# Side-chain preferences of a nanobody against a DUF2187 protein

The site on this DUF2187 domain-containing protein from Lactobacillaceae mixes nonpolar side chains with acidic and other polar groups across its strands and loops. A binder has to cover the nonpolar surface while compensating the polar groups for the water it displaces.

Target sequence: MPLKPNELAEQNSKFRIGDVLLAEPYGGLQHPITGQVERIYENSLLIEITDNQKDDQITVTEMNHRAVVPMDSVEIIKHGPKPKPADGDGNKK

Starting nanobody (VHH) sequence: QVQLVESGGALVQPGGSLRLSCAASGRTSPDRYDRWYRQAPGKEREWVAYISGSSSSTLYEDSVKGRFTISRDDARNTVYLQMNSLKPEDTAVYYCAAIQYLPGKLKTYWGQGTQVTVSS

A model of the two together, with the target as the first chain:
Amino acid sequence: MPLKPNELAEQNSKFRIGDVLLAEPYGGLQHPITGQVERIYENSLLIEITDNQKDDQITVTEMNHRAVVPMDSVEIIKHGPKPKPADGDGNKK
Amino acid sequence: QVQLVESGGALVQPGGSLRLSCAASGRTSPDRYDRWYRQAPGKEREWVAYISGSSSSTLYEDSVKGRFTISRDDARNTVYLQMNSLKPEDTAVYYCAAIQYLPGKLKTYWGQGTQVTVSS
């Protein structure tokens, strides 16, 4: 296997921890959900659900306000904090 | 299909206020989510504000929090950005954007932008 999971997550760097996004419904959800990215996987994101339509409330509660969503099924609303710079990267601020 | 048209941009003094409007035409649904962005010359476009389809959730970029308010009037199919205590650094073209879920995917629509200039 040529790439480790953390290397694949770095290749998907258009996402950041803390990004706020809108995700397409899946499973028992009827409507899109708004969430904040907690973890970045190879092809998916773990998000905390921060907004949902009211007829999805039971489903969201059953999901413990967490969802794993495909990267190709989301729209980024705002970016989280800038990624941590590597040591010796020369990044100012 | 949705078309978005912004209005209300103007030249204003520091400390002044403006209300931007974003009128939507075409089919809308409760799965519509609205945003404001801005872009100053030579800078990346930045997110400003967001309002959920239920209007129960709003979010703001830190530098505008407490000064700007996003709202939506569903009867007029219009999203507003009330901007108070304006500063020269708020100078930008302001864009509204809408996300709709149809049919089975999210689609984003953009307005053409309205210029806000804050200058003494």

All structures and binding outcomes here are computed predictions, not measurements. Each trial modifies the current lead, initially the starting design. Target residues are marked as such, and all others belong to the binder.

## Trial 1: L59T/Y101R

L59 in CDR2 rests on target V20, and Y101 in CDR3 lies against target E24, P25 and P32. L59T/Y101R is expected to weaken the complex and is dropped. T59 has no lasting contact, while R101 keeps both prolines and hydrogen-bonds to the backbone of target Q30. A backbone hydrogen bond to target E24 passes from L106 to K105. Reduced packing at either changed position could be responsible.

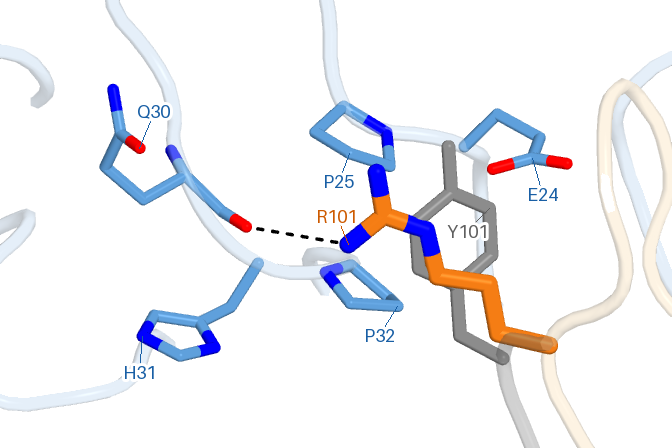
Y101R, with the old side chain in gray, the new one in orange, and target E24, P25, Q30, H31 and P32 in blue. Each close-up shows one of several predicted models, with close polar atoms joined by dashes; the text follows the consensus of the predictions, so the two can differ.

## Trial 2: D31N/Y50W

D31 in CDR1 hydrogen-bonds to target H31 and touches target P32, while Y50 in CDR2 hydrogen-bonds to target T34 and touches target I77. D31N/Y50W is predicted to impair binding, so the lead stands. N31 bonds to target H31 and Q53, and W50 meets target L22 and I77 but leaves target T34. Losing the tyrosine's hydrogen bond is a plausible cost, though the changes are not separated.

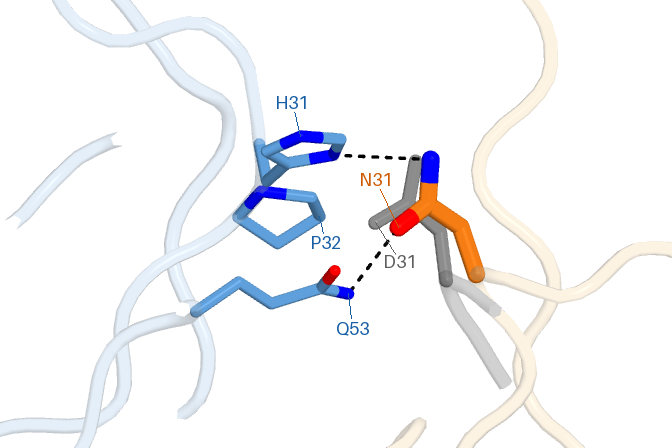
D31N beside target H31, P32 and Q53.

## Trial 3: Y101L

The Y101 ring covers target E24, P25 and P32. For the Y101L variant, we'd expect binding on par with the current lead's, and the change is not kept. Leucine retains only the two prolines, which suggests that a smaller nonpolar group suffices here.

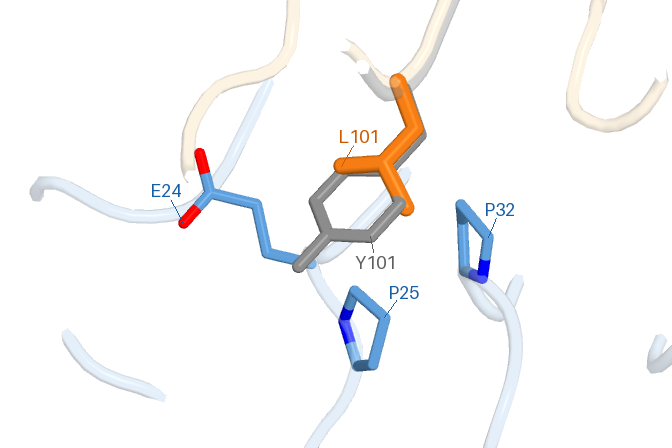
Y101L beside target E24, P25 and P32.

## Trial 4: D31N/R35I

In CDR1, D31 contacts target H31 and P32, while R35 hydrogen-bonds to the backbone of target I76 and lies against target I77. Against the current lead, D31N/R35I wins on predicted binding, and both changes are carried forward. N31 bonds to target H31 and Q53. I35 keeps only the contact with target I77, which W47 loses. Pairing two isoleucines may be cheaper than burying a charge, but this trial cannot apportion the gain.

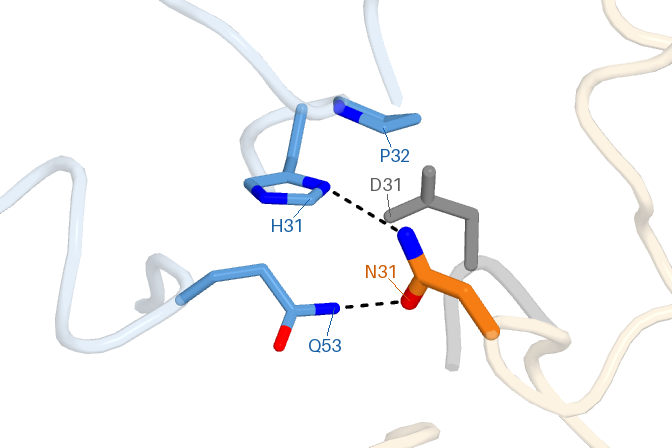
D31N with target H31, P32 and Q53.

## Trial 5: I99F/K105H

In CDR3, I99 sits on target L22 and E75, and K105 forms a salt bridge with target E24 and a hydrogen bond to the backbone of target D72. Grafting I99F/K105H onto the current lead is predicted to loosen its grip, and the pair is dropped. F99 adds target I76 and I77, but I35 loses its contact and H105 only grazes target E24. The lost salt bridge, crowding by the phenyl ring, or both may be responsible.

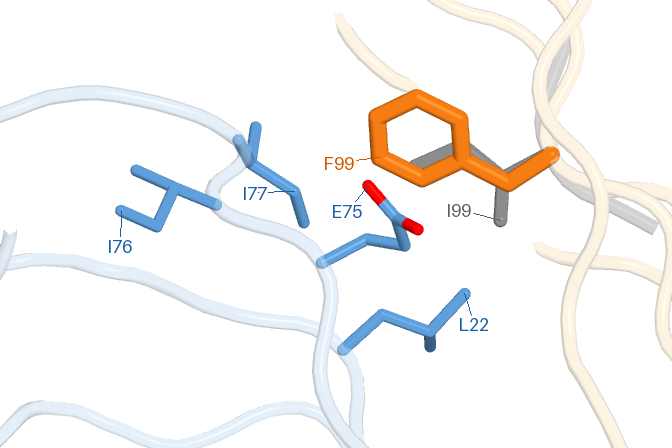
I99F among target L22, E75, I76 and I77.

## Trial 6: S54T

S54 in CDR2 hydrogen-bonds to target Q53. S54T is expected to leave the strength of the complex about unchanged, so serine stays. Threonine trades the bond for packing against the same residue, apparently an even exchange.

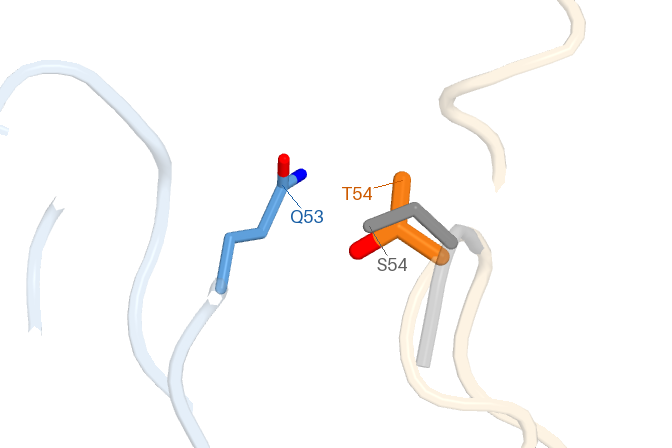
S54T next to target Q53.

## Trial 7: S55N/I99W

S55 in CDR2 only brushes target D51, and I99 contacts target L22 and E75. S55N/I99W is predicted to impair binding severely and is discarded. N55 gains a hydrogen bond to target D51 as S57 loses one. W99 reaches no new partners, while I35 loses target I77 and L106 loses target A23. The bulky indole may displace its neighbors, although S55N could also contribute.

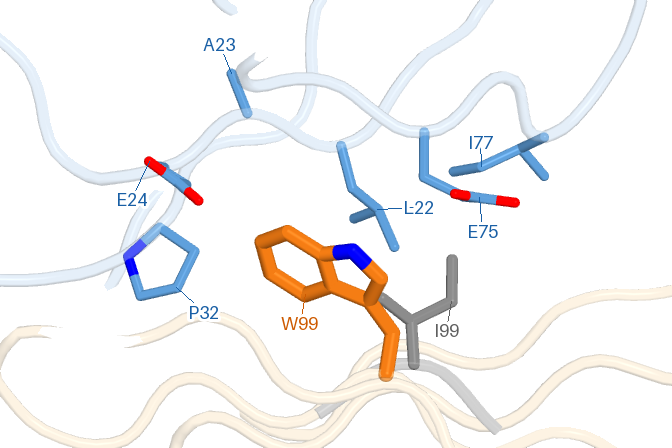
I99W among target L22, A23, E24, P32, E75 and I77.

## Trial 8: Y101R

Y101, which lies against target E24, P25 and P32, now becomes arginine with no accompanying change. For this variant, we'd expect weaker binding than the current lead's, so tyrosine stays. R101 keeps both prolines and forms a salt bridge with target E24. Since leucine is tolerated, the cost of stripping water from a charge beside the prolines may outweigh the new ion pair.

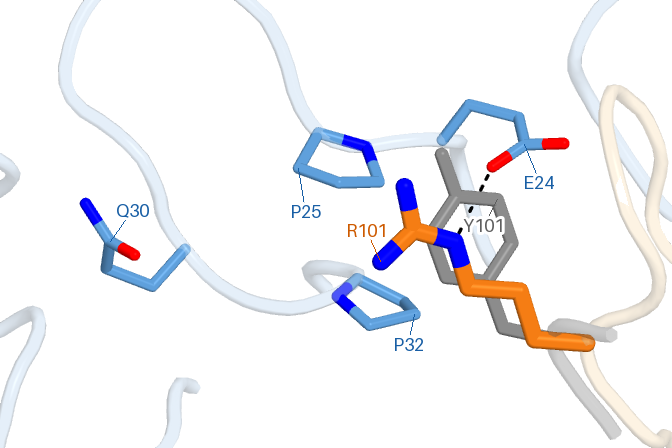
Y101R beside target E24, P25, Q30 and P32.

## Trial 9: L59W

In the current lead, L59 makes no persistent contact with the target. L59W wins on modeled binding and is carried forward. The indole lies against target D51, so its greater reach probably adds buried surface that leucine cannot supply.

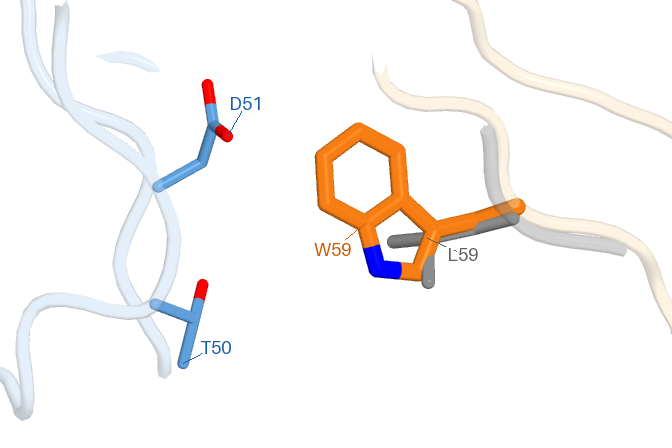
L59W near target T50 and D51.

## Trial 10: I35R

I35 rests on target I77. Restoring arginine with I35R is predicted to loosen the lead's grip sharply, and isoleucine stays. R35 still touches target I77 and regains its hydrogen bond to the backbone of target I76. This trial isolates position 35 and suggests that the bond does not repay the burial of a long, charged side chain.

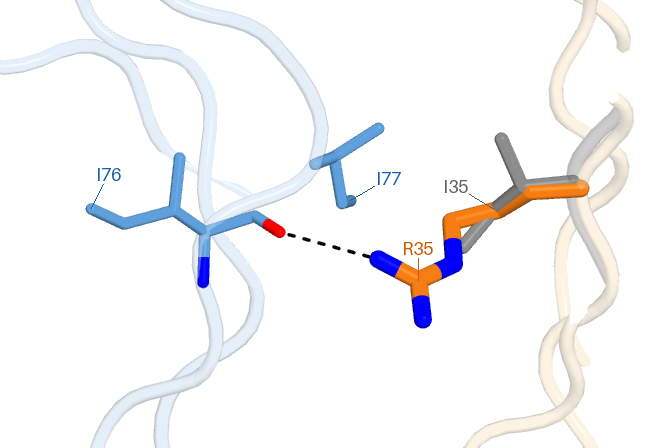
I35R against target I76 and I77.

## Trial 11: S54H/L106Y

S54 now hardly reaches target Q53, whereas L106 in CDR3 nestles among target L22, A23, E24, V74 and E75. S54H/L106Y is expected to weaken the complex greatly and is dropped. H54 leans on target Q53. Y106 swaps packing against target A23 and E24 for hydrogen bonds to their backbone, and Y50 loses its packing against target T34. Tyrosine may fit the leucine site poorly, but its effect is not isolated.

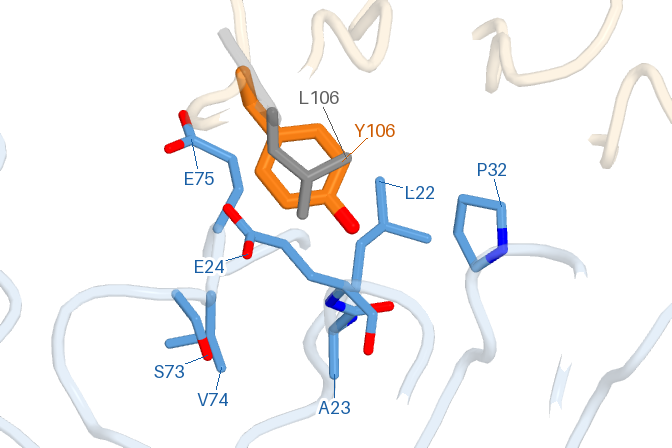
L106Y among target L22, A23, E24, V74, E75 and neighbors.

## Trial 12: S54G

S54, in marginal contact with target Q53, loses its side chain. S54G is predicted to improve binding and joins the lead. Glycine makes equally little contact, so the contacts do not explain the gain. Its backbone freedom may ease the CDR2 turn.

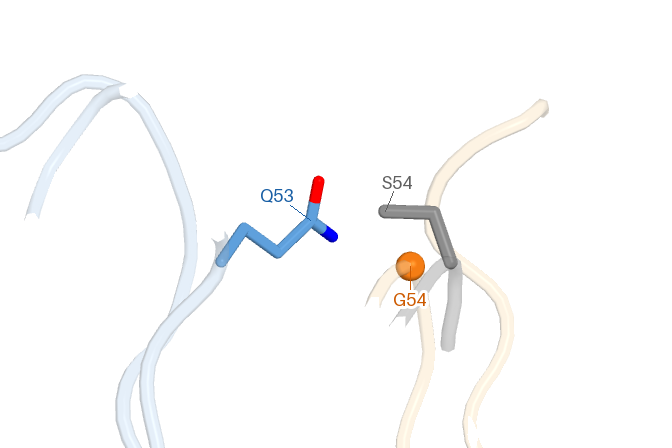
S54G next to target Q53.

## Trial 13: S57T

S57 in CDR2 hydrogen-bonds to target D51. Against the current lead, S57T loses on predicted binding and is not kept. T57 holds no stable contact, Y33 moves from target P32 and Q53 to target T34, D51 and I77, and Y50 loses its bond to target T34. The added methyl group appears to disturb a closely fitted polar network.

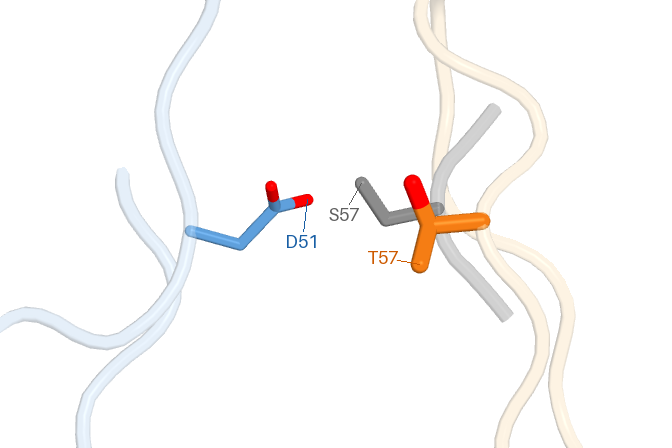
S57T near target D51.

## Trial 14: Y101L

Y101 still covers target E24, P25 and P32. Grafting Y101L onto the current lead leaves its predicted grip about the same, and tyrosine is retained. Leucine again keeps both prolines, supporting the inference that nonpolar cover matters more here than aromaticity.

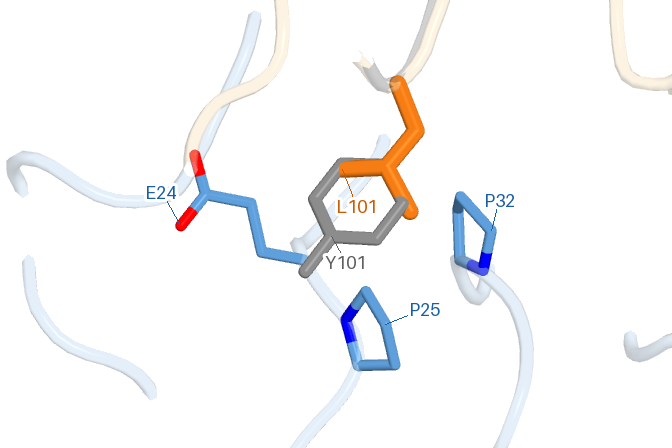
Y101L with target E24, P25 and P32.

## Trial 15: L106T

L106 contacts target L22, A23, E24, P32, V74 and E75, and its backbone hydrogen-bonds to target E24. L106T is expected to weaken the complex greatly and is discarded. T106 is left with only a hydrogen bond to target E24. The binder shifts, detaching I35 and framework Y37 from target I77 and moving framework W47 off target K78 onto target L22, E75 and I77. Threonine is probably too short and polar to anchor the loop.

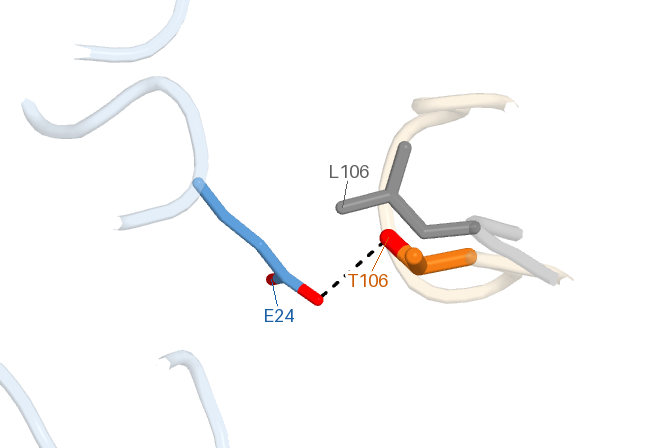
L106T near target E24, with the old binder laid onto the new pose.

## Trial 16: Y33F

Y33 in CDR1 lies on target L22 and P32 and hydrogen-bonds to target Q53. Y33F is predicted to impair binding, so tyrosine stays. F33 contacts target L22 and I77, while I35 loses target I77 and Y50 loses target T34. The hydroxyl seems to hold the ring where it suits its neighbors.

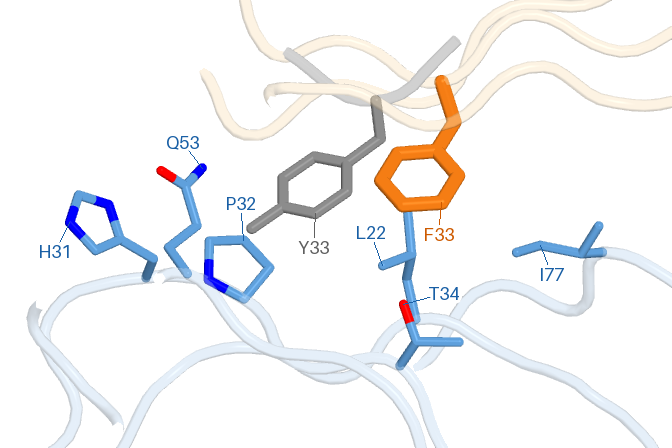
Y33F among target L22, H31, P32, T34, Q53 and I77.

## The best design: D31N/R35I/S54G/L59W

This variant is predicted to bind far better than the starting design, and its interface is modeled with confidence.

Final sequence: QVQLVESGGALVQPGGSLRLSCAASGRTSPNRYDIWYRQAPGKEREWVAYISGGSSSTWYEDSVKGRFTISRDDARNTVYLQMNSLKPEDTAVYYCAAIQYLPGKLKTYWGQGTQVTVSS

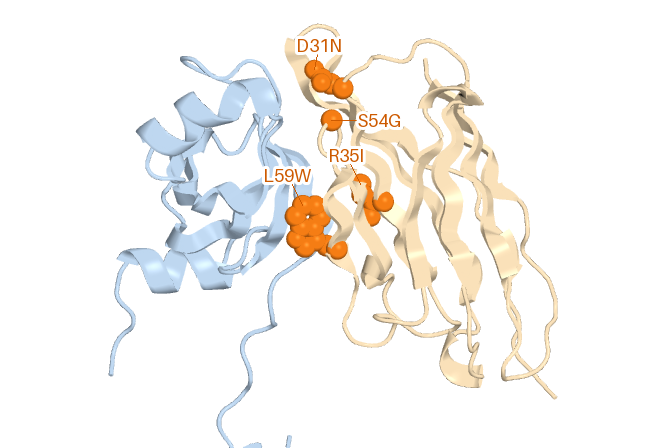
The whole final complex, with the target in pale blue, the binder in pale orange and the side chains that differ from the start as orange spheres.

## What the target wants from a binder

The predictions favor an aliphatic core: I35 on target I77, I99 on target L22 and E75, and L106 between target L22, P32 and V74. Position 101 accepts tyrosine or leucine over target P25 and P32.

Around this core they favor well-placed hydrogen bonds, from Y33 to target Q53, Y50 to target T34 and S57 to target D51. The final model also bonds N31 to target Q53, S52 and S55 to target D51, Y37 to the backbone of target I77 and T108 to target E75, though none of these is tested alone. In CDR2, glycine is preferred at 54 and tryptophan at 59.

The predictions disfavor arginine at 35 or 101, even when it adds a polar contact, as well as threonine at 57 or 106 and phenylalanine at 33. Aromatic rings at 99 or 106 and tryptophan at 50 are also suspect, although that evidence comes only from paired changes.